Biochemist: The target is a head decoration protein, and the binder is a nanobody.

Target sequence: MTVTHMRARIGAHVAGELDHVSRDGIVVVGGPYVSGTVLGEKDDGSFTQLDIAVDAAEANAAAVVLYGHIDSSEPTPAVAHARVCALYDSKMTWPDGITTVQKEAAVTALAEKQIVLR

Starting design: AVQLQASGGGFVQPGGSLRLSCAASGFTVSYYDMNWFRQAPGKEREFVSEIGVLDDSTYYADSVKGRFTISRDNSKNTVYLQMNSLRAEDTATYYCAKYRYKGSSGGELYYWGQGTQVTVSS

Folding the sequences together gives this model.
């Protein structure tokens, strides 16, 4: 068992493992989306682009960042950055119309999962 | 709402076998990595096994490798842990778990099921 397997995904700060430590498999809906799209989790467990509407009922907290492109609007298995990584801020895709306050909140939410934008 | 119900625990002699089940509702098991953890009295909760959403890759703690097998049945939205060659040190409450992507509840990173007790004693 490597440190990756002992990490148990619960906040383990295990050095030296990037693959399978930082990324998860997820199901994405509502595409198409480009790599680097900031996603929120819906109530049914699928993911869609972060919903910044003031009264959004779901997918309203930044949770993961999409790895790779999705060309379909149908439910699609995908890979996402979920923890313990640093991503380039300039490579993120944010919802149209996101405000500075909303972006700061999203960055904070991602940082709580150790997804750091630089 | 995410709900996880672990079952199948019981009393067994050393060398015996048990199969644990984790029935899930509120999400589709095949869309997520799913985990088993265990906690013995007076000890911290520890990782046991994981089955991955992509390619169904499986991972095991060294202490159980070769004896335990994780699997899932997507048609029943259920994850299993087959435990063979049980030893006294396997005595614990076993939990299935799903990583929490949205919302934080006091820093808790997983949704936990109700545990099921496994007791291995001669």
């Amino acid at each position: 068992m490597t440190v990756t397997h002992m990490r148990a995904r619960i906040g383990a700060h295990v050095a030296g493992e990037l693959d399978h430590v930082s990324r998860d498999g997820i199901v994405v809906v509502g595409g198409p989306y480009v790599s680097g799209t900031v996603l929120g989790e819906k109530d049914d467990g699928s993911f869609t682009q972060l919903d910044i509407a003031v009264d959004a009922a779901e997918a309203n907290a930044a949770a993961v960042v999409l790895y790779g492109h999705i060309d379909s609007s149908e439910p699609t298995p995908a890979v996402a950055h979920a923890r313990v990584c640093a991503l380039y801020d300039s490579k993120m895709t944010w919802p149209d119309g996101i405000t500075t306050v909303q972006k700061e909140a999203a960055v904070t939410a991602l940082a709580e999962k150790q997804i750091v934008l630089r | 709402a995410v709900q996880l119900q672990a079952s199948g625990g019981g009393f067994v002699q050393p060398g015996g076998s048990l199969r644990l089940s984790c029935a899930a509702s509120g999400f589709t098991v095949s869309y997520y990595d799913m985990n088993w953890f265990r906690q013995a009295p007076g000890k911290e909760r520890e990782f046991v096994s994981e089955i991955g959403v992509l390619d169904d890759s499986t991972y095991y703690a060294d202490s159980v490798k070769g004896r335990f097998t994780i699997s899932r049945d997507n048609s029943k939205n259920t994850v299993y842990l087959q435990m063979n060659s049980l030893r006294a040190e396997d005595t614990a409450t076993y939990y299935c778990a799903k990583y929490r992507y949205k919302g934080s509840s006091g820093g808790e990173l997983y949704y936990w099921g109700q545990g099921t007790q496994v007791t291995v004693s001669s």

How does the nanobody sit?

Structural biologist: All three CDR loops reach a patch of target strands and the neighbouring loops and helix. In CDR1, Tyr31 rests on target Val27. CDR2 lies against target Gly25, and in CDR3, Lys98 forms a salt bridge with target Glu41. Numbering runs sequentially along each chain, without an antibody scheme. The structures are computer models, and every effect on binding is predicted by scoring them, not measured.

Biochemist: What does Y101W do in CDR3?

Structural biologist: The mutant is inferior by the score to the start, our running best. Tyr101 hydrogen-bonds to target Asp24, nestles against Glu41, Phe47 and Val64, and makes a backbone hydrogen bond to Lys113. Tryptophan gives no reliable pose, perhaps because it is bulkier and lacks the hydroxyl.

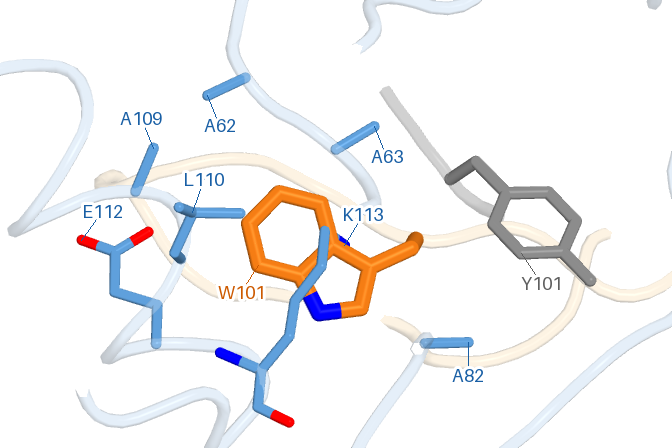
Y101W laid onto the earlier pose, with the old side chain gray, the new one orange, and target residues including Ala63, Ala82 and Lys113 blue. Each close-up shows one of several predicted models, with close polar atoms joined by dashes; some don't hold up in repeat predictions, and the text doesn't count them.

Biochemist: And a smaller side chain there, Y101I?

Structural biologist: Also inferior by the score, with the binder's placement uncertain. Isoleucine is hydrophobic, but it cannot replace the hydrogen bond to target Asp24 and probably fills the ring's space poorly.

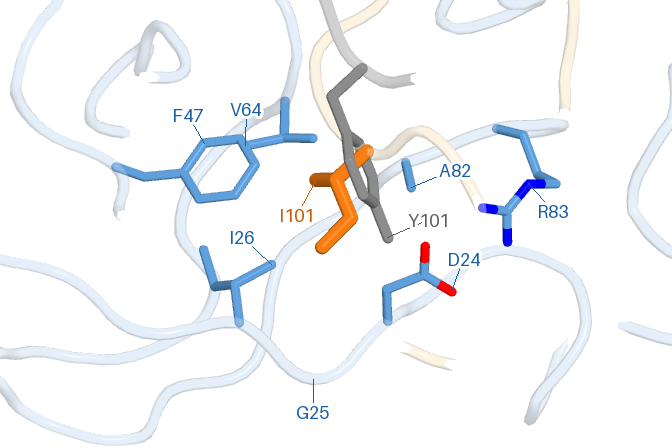
Y101I laid onto the earlier pose near target Asp24, Phe47 and Val64.

Biochemist: What about D33Y in CDR1?

Structural biologist: By the score it is inferior. Asp33 sits close to target Asp24, so removing a negative charge might seem helpful. Yet no dependable pose emerges, and a large ring may simply not fit.

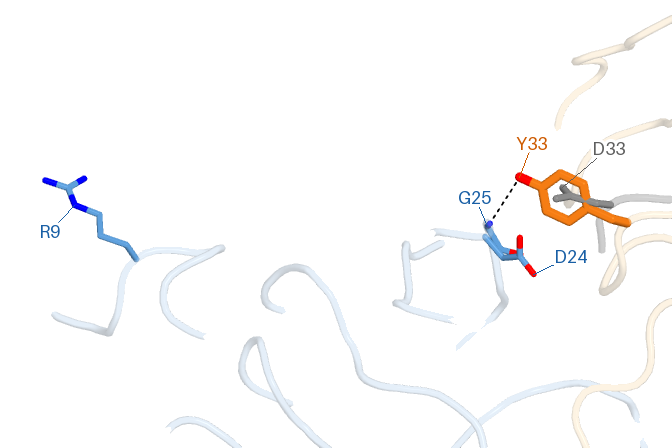
D33Y with target Arg9, Asp24 and Gly25.

Biochemist: How does Y99D fare in CDR3?

Structural biologist: It is inferior by the score. Tyr99 lies against target Arg83. Aspartate could in principle pair with that arginine, but the model finds no convincing arrangement, suggesting that a broad ring serves better than an opposite charge.

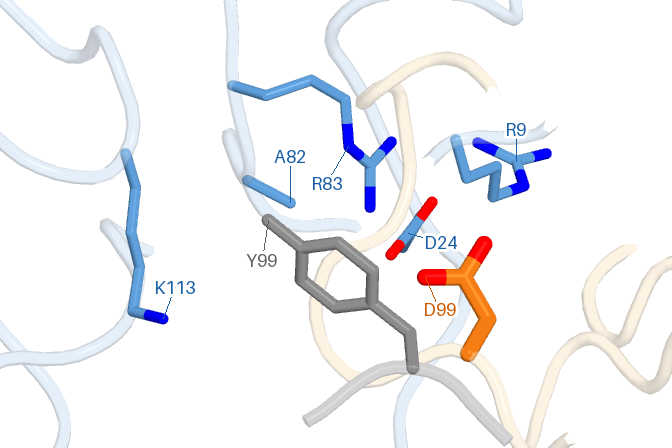
Y99D superimposed on the earlier pose beside target Asp24, Ala82 and Arg83.

Biochemist: And V53Y in CDR2?

Structural biologist: That substitution is inferior by the score. Valine touches target Gly25, where the strand offers only backbone. Tyrosine may be too large for such a close approach, though its own contacts cannot be assigned reliably.

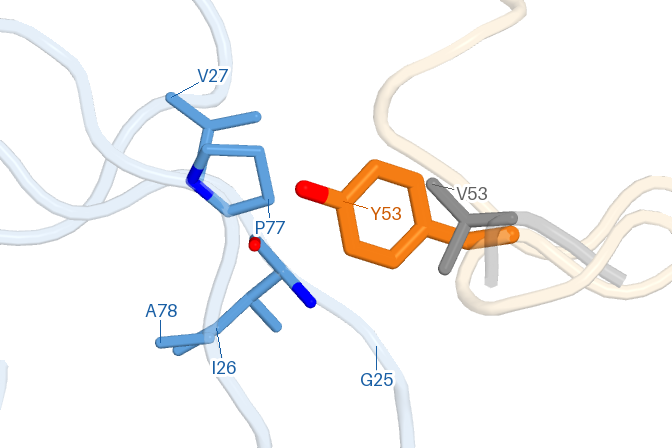
V53Y placed on the earlier pose near target Gly25, Ile26 and Pro77.

Biochemist: What happens with Y32E in CDR1?

Structural biologist: The result is inferior by the score, and the pose is unresolved. Tyr32 hydrogen-bonds to target Glu41 and the Gly45 backbone, and leans on Phe47. Glutamate normally cannot donate those bonds, and Glu41 would probably repel it.

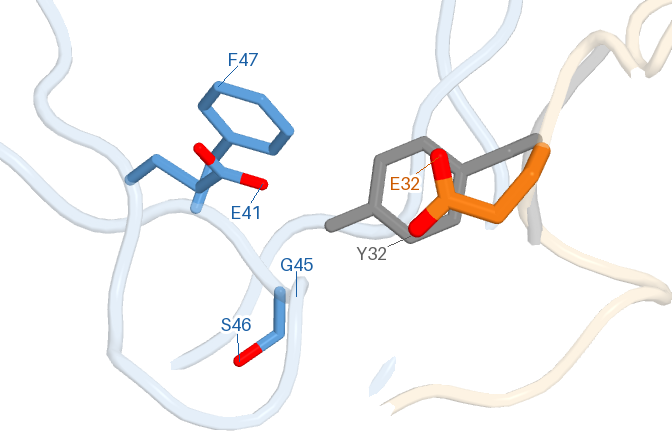
Y32E overlaid on the earlier pose with target Glu41, Gly45 and Phe47.

Biochemist: What of L109D, further along CDR3?

Structural biologist: Inferior by the score, without a trustworthy pose. Leu109 has no consistent target contact, so the contacts don't explain this. It might support the loop's own shape.

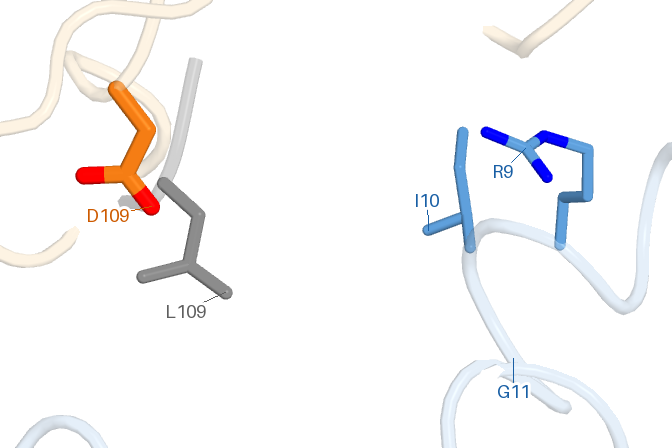
L109D with target Arg9, Ile10 and Gly11.

Biochemist: How about a positive charge, Y101K?

Structural biologist: This mutant is inferior by the score. Target Asp24 and Glu41 are potential partners for lysine, but no clear binding arrangement appears. The site also includes target Phe47 and Val64, which plausibly prefer a flat ring to a flexible, charged chain.

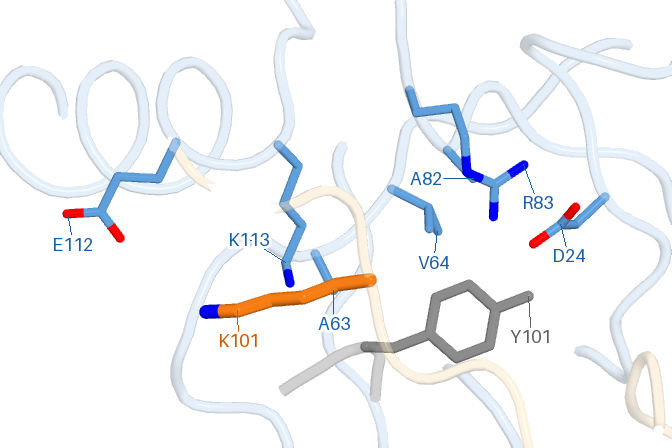
Y101K laid onto the earlier pose near target Asp24, Val64 and Glu112.

Biochemist: And F27N in CDR1?

Structural biologist: It comes out inferior by the score, with uncertain placement. Phe27 only grazes target Asp44, which hardly accounts for that. A phenylalanine here often braces CDR1 against the nanobody's core, something asparagine may do poorly.

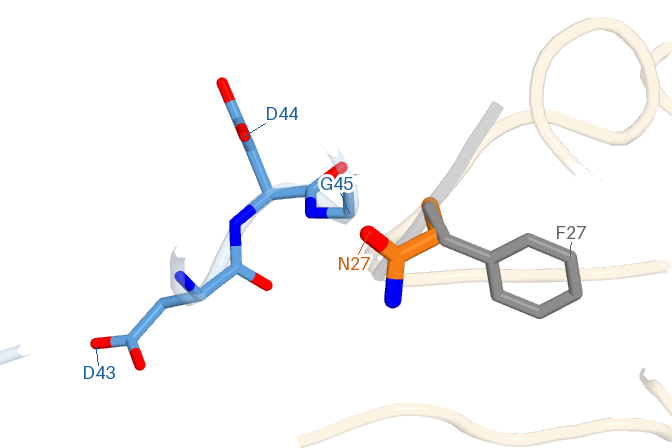
F27N set on the earlier pose beside target Asp43, Asp44 and Gly45.

Biochemist: What does L54I do in CDR2?

Structural biologist: It is far superior by the score and becomes the running best. Leucine touched target Gly25 and Pro77, whereas isoleucine meets Gly25, Ala78 and Val79. Branching nearer the backbone seems to suit these strands. Elsewhere, binder Val53 gains contact with target Ile26 and binder Tyr31 with target Asp44, although Tyr32 loses its hydrogen bond to the target's Gly45 backbone.

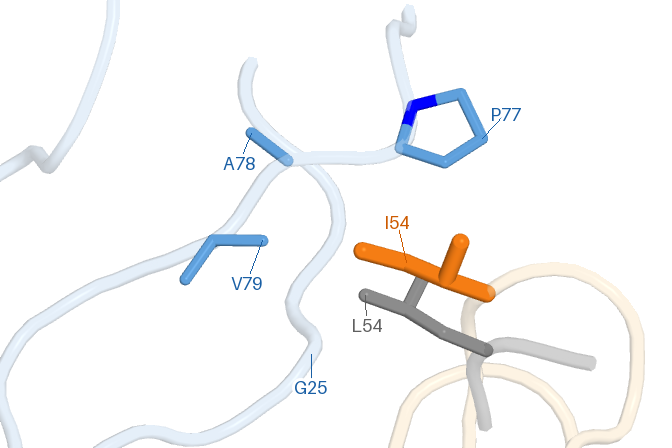
L54I with target Gly25, Pro77, Ala78 and Val79.

Biochemist: With Ile54 in place, what about the same exchange in CDR3, L109I?

Structural biologist: By the score, that is inferior to the running best. Leu109 now brushes target Glu112, while isoleucine makes no lasting contact. So faint a contact leaves the cause unclear.

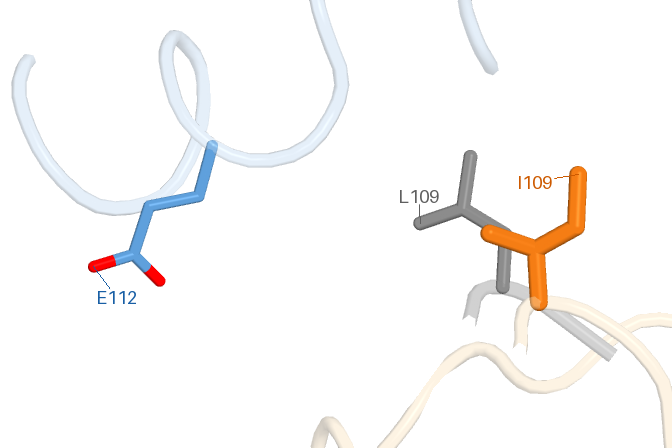
L109I with target Glu112.

Biochemist: How does Y101I behave on this background?

Structural biologist: It is far inferior by the score. Tyrosine still hydrogen-bonds to target Asp24 and fits against Phe47 and Val64, and isoleucine again yields no credible pose. The new CDR2 packing apparently cannot compensate.

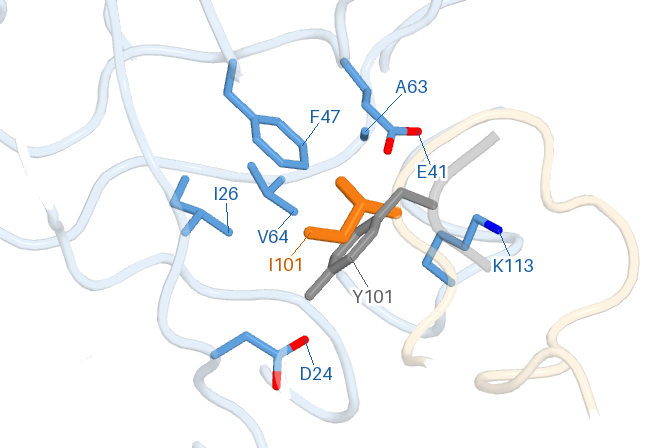
Y101I overlaid on the earlier pose among target Asp24, Glu41, Phe47 and Val64.

Biochemist: What about G52S in CDR2?

Structural biologist: Superior by the score, so Ser52 joins Ile54 in the running best. Glycine had no stable target contact, and serine just reaches target Gly25. That explains little, but serine may also steady the loop by restricting its backbone.

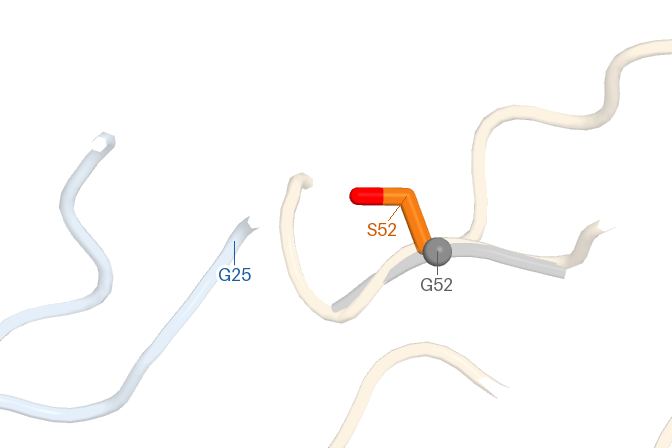
G52S with target Gly25.

Biochemist: And Y99D in this design?

Structural biologist: Here it is far inferior by the score. Tyr99 now hydrogen-bonds to the backbone of target Ala82 as well as lying against Arg83. Aspartate probably can do neither job, and the mutant cannot be placed with confidence.

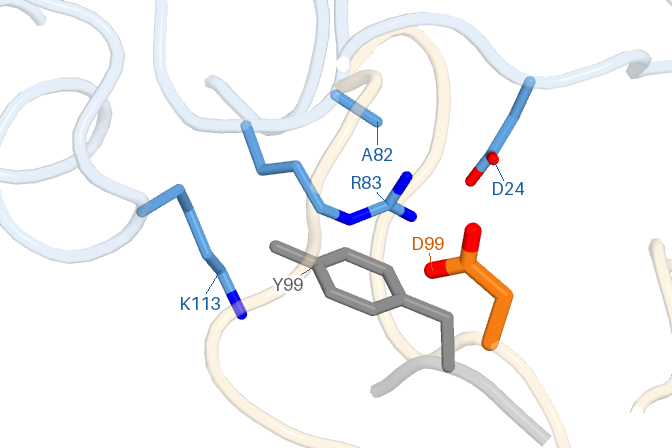
Y99D laid onto the earlier pose near target Asp24, Ala82 and Arg83.

Biochemist: What does Y32Q give?

Structural biologist: A design that is superior by the score, and the new running best. Glutamine keeps the hydrogen bond to target Glu41 and the packing against Gly45, while restoring the Gly45 backbone bond and the Phe47 contact. Unlike glutamate, tried on the starting design, it is a neutral donor, which likely suits this acidic spot.

Backbone-to-backbone hydrogen bonds also form from binder Thr28, Tyr31 and Asp33 to target Asp44, Val27 and Gly25, respectively, as though the slimmer residue lets CDR1 settle closer. In exchange, binder Asp33 stops packing against target Asp24, and binder Tyr99 and Tyr101 lose their bonds to target Ala82 and Lys113.

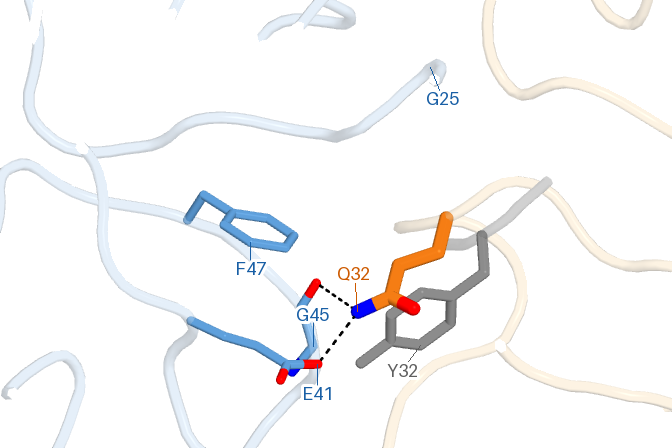
Y32Q with target Gly25, Glu41, Gly45 and Phe47.

Biochemist: Carrying Gln32 forward, how does Y99L compare?

Structural biologist: It is inferior by the score, although leucine still rests on target Arg83. The backbone hydrogen bond to target Lys113 shifts from binder Arg100 to Tyr101, and binder Lys102 and Ser105 gain contacts with target Glu41 and Glu112. Those changes show no obvious cause, but aspartate and leucine both lack a ring that could stack with arginine.

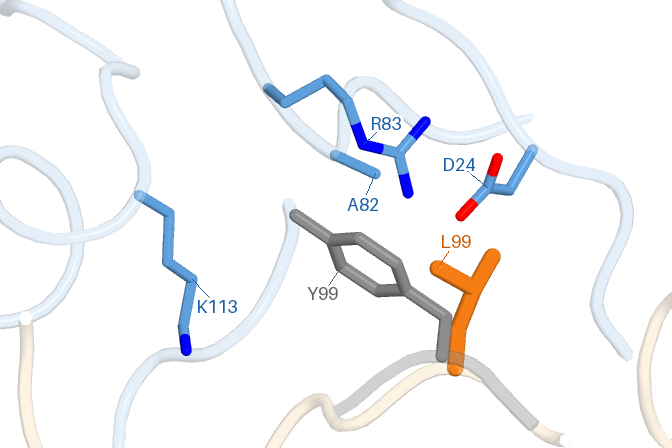
Y99L with target Asp24, Ala82, Arg83 and Lys113.

Biochemist: What about K102A in CDR3?

Structural biologist: It is about level by the score, so lysine stays. At the start, Lys102 formed a salt bridge with target Asp43, but now it only skims Glu41, Asp43 and Lys113. Alanine lightly touches target Ala61 and Lys113, and binder Tyr101 picks up target Ala82. There seems to have been little to lose.

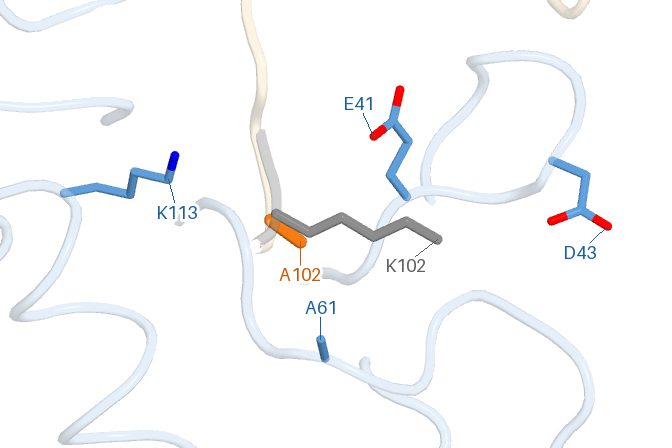
K102A with target Glu41, Asp43, Ala61 and Lys113.

Biochemist: And S105G in the same loop?

Structural biologist: The score is essentially unchanged, and the running best keeps serine. Neither residue contacts the target consistently, which fits that result.

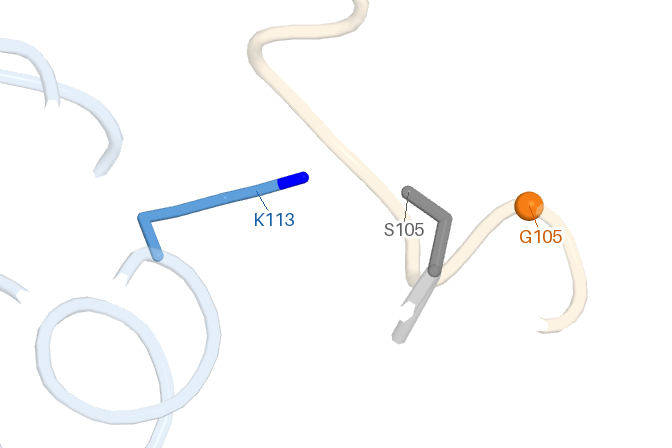
S105G with target Lys113.

Biochemist: What happens with D33Q?

Structural biologist: That mutant is inferior by the score. Despite the like charge of target Asp24, Asp33 sits against Gly25 and hydrogen-bonds to its backbone through both main chain and side chain. Glutamine trades all this for packing against Asp24. Binder Val53 gains contact with target Val27, but Tyr31 loses its backbone bond to that residue, and Gln32 leaves target Phe47. The longer side chain seems to unseat CDR1.

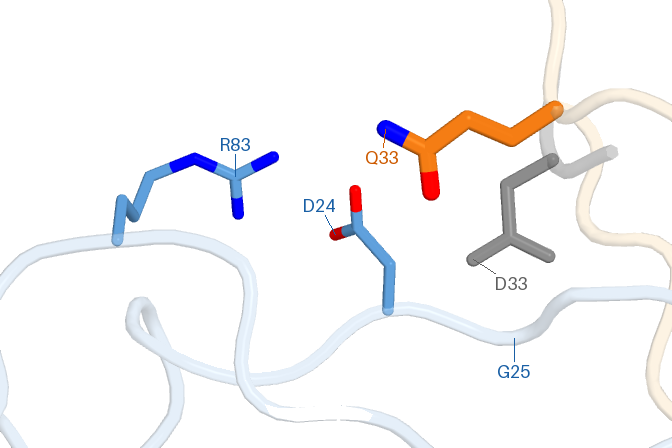
D33Q with target Asp24, Gly25 and Arg83.

Biochemist: Which design is best overall?

Structural biologist: The one carrying Y32Q, G52S and L54I. It is far superior to the start by the score, and its interface is confidently predicted.

Final design: AVQLQASGGGFVQPGGSLRLSCAASGFTVSYQDMNWFRQAPGKEREFVSEISVIDDSTYYADSVKGRFTISRDNSKNTVYLQMNSLRAEDTATYYCAKYRYKGSSGGELYYWGQGTQVTVSS

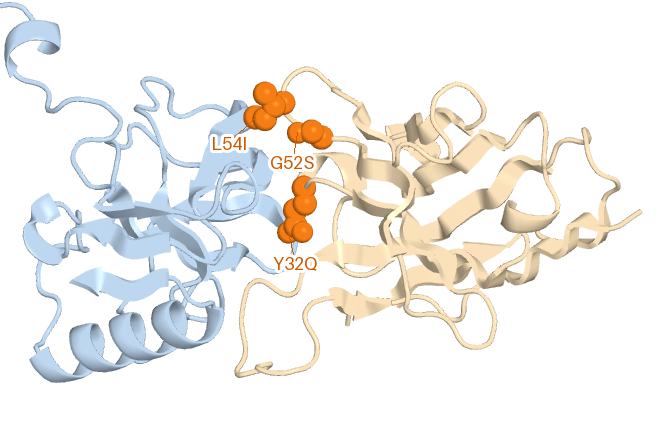
The whole final complex, with the target pale blue, the binder pale orange and the side chains that differ from the start as orange spheres.

Biochemist: So what does this target want from a binder?

Structural biologist: The predictions favor a close fit along its strands. In CDR1, that means backbone hydrogen bonds from Thr28, Tyr31 and Asp33, with a slim, neutral donor, Gln32, facing target Glu41 and Gly45. In CDR2, they favor a small serine at 52, then compact, branched Val53 and Ile54 against target Gly25, Ile26 and Pro77 to Val79.

In CDR3 they favor tyrosines: Tyr99 against target Arg83, and Tyr101 with its hydroxyl at target Asp24 and its ring against Phe47 and Val64. Lys98 pairs with target Glu41 and Arg100 makes a backbone bond to target Lys113, though neither was varied. Binder positions 102 and 105 tolerate the smaller residues tried.

The predictions argue against replacing either CDR3 tyrosine, enlarging residue 33 or 53, or putting an acid at 32. They also favor keeping binder Phe27 and Leu109, despite their scant contact. Across these mutants, shape and hydrogen bonding are better guides to predicted binding than charge matching alone.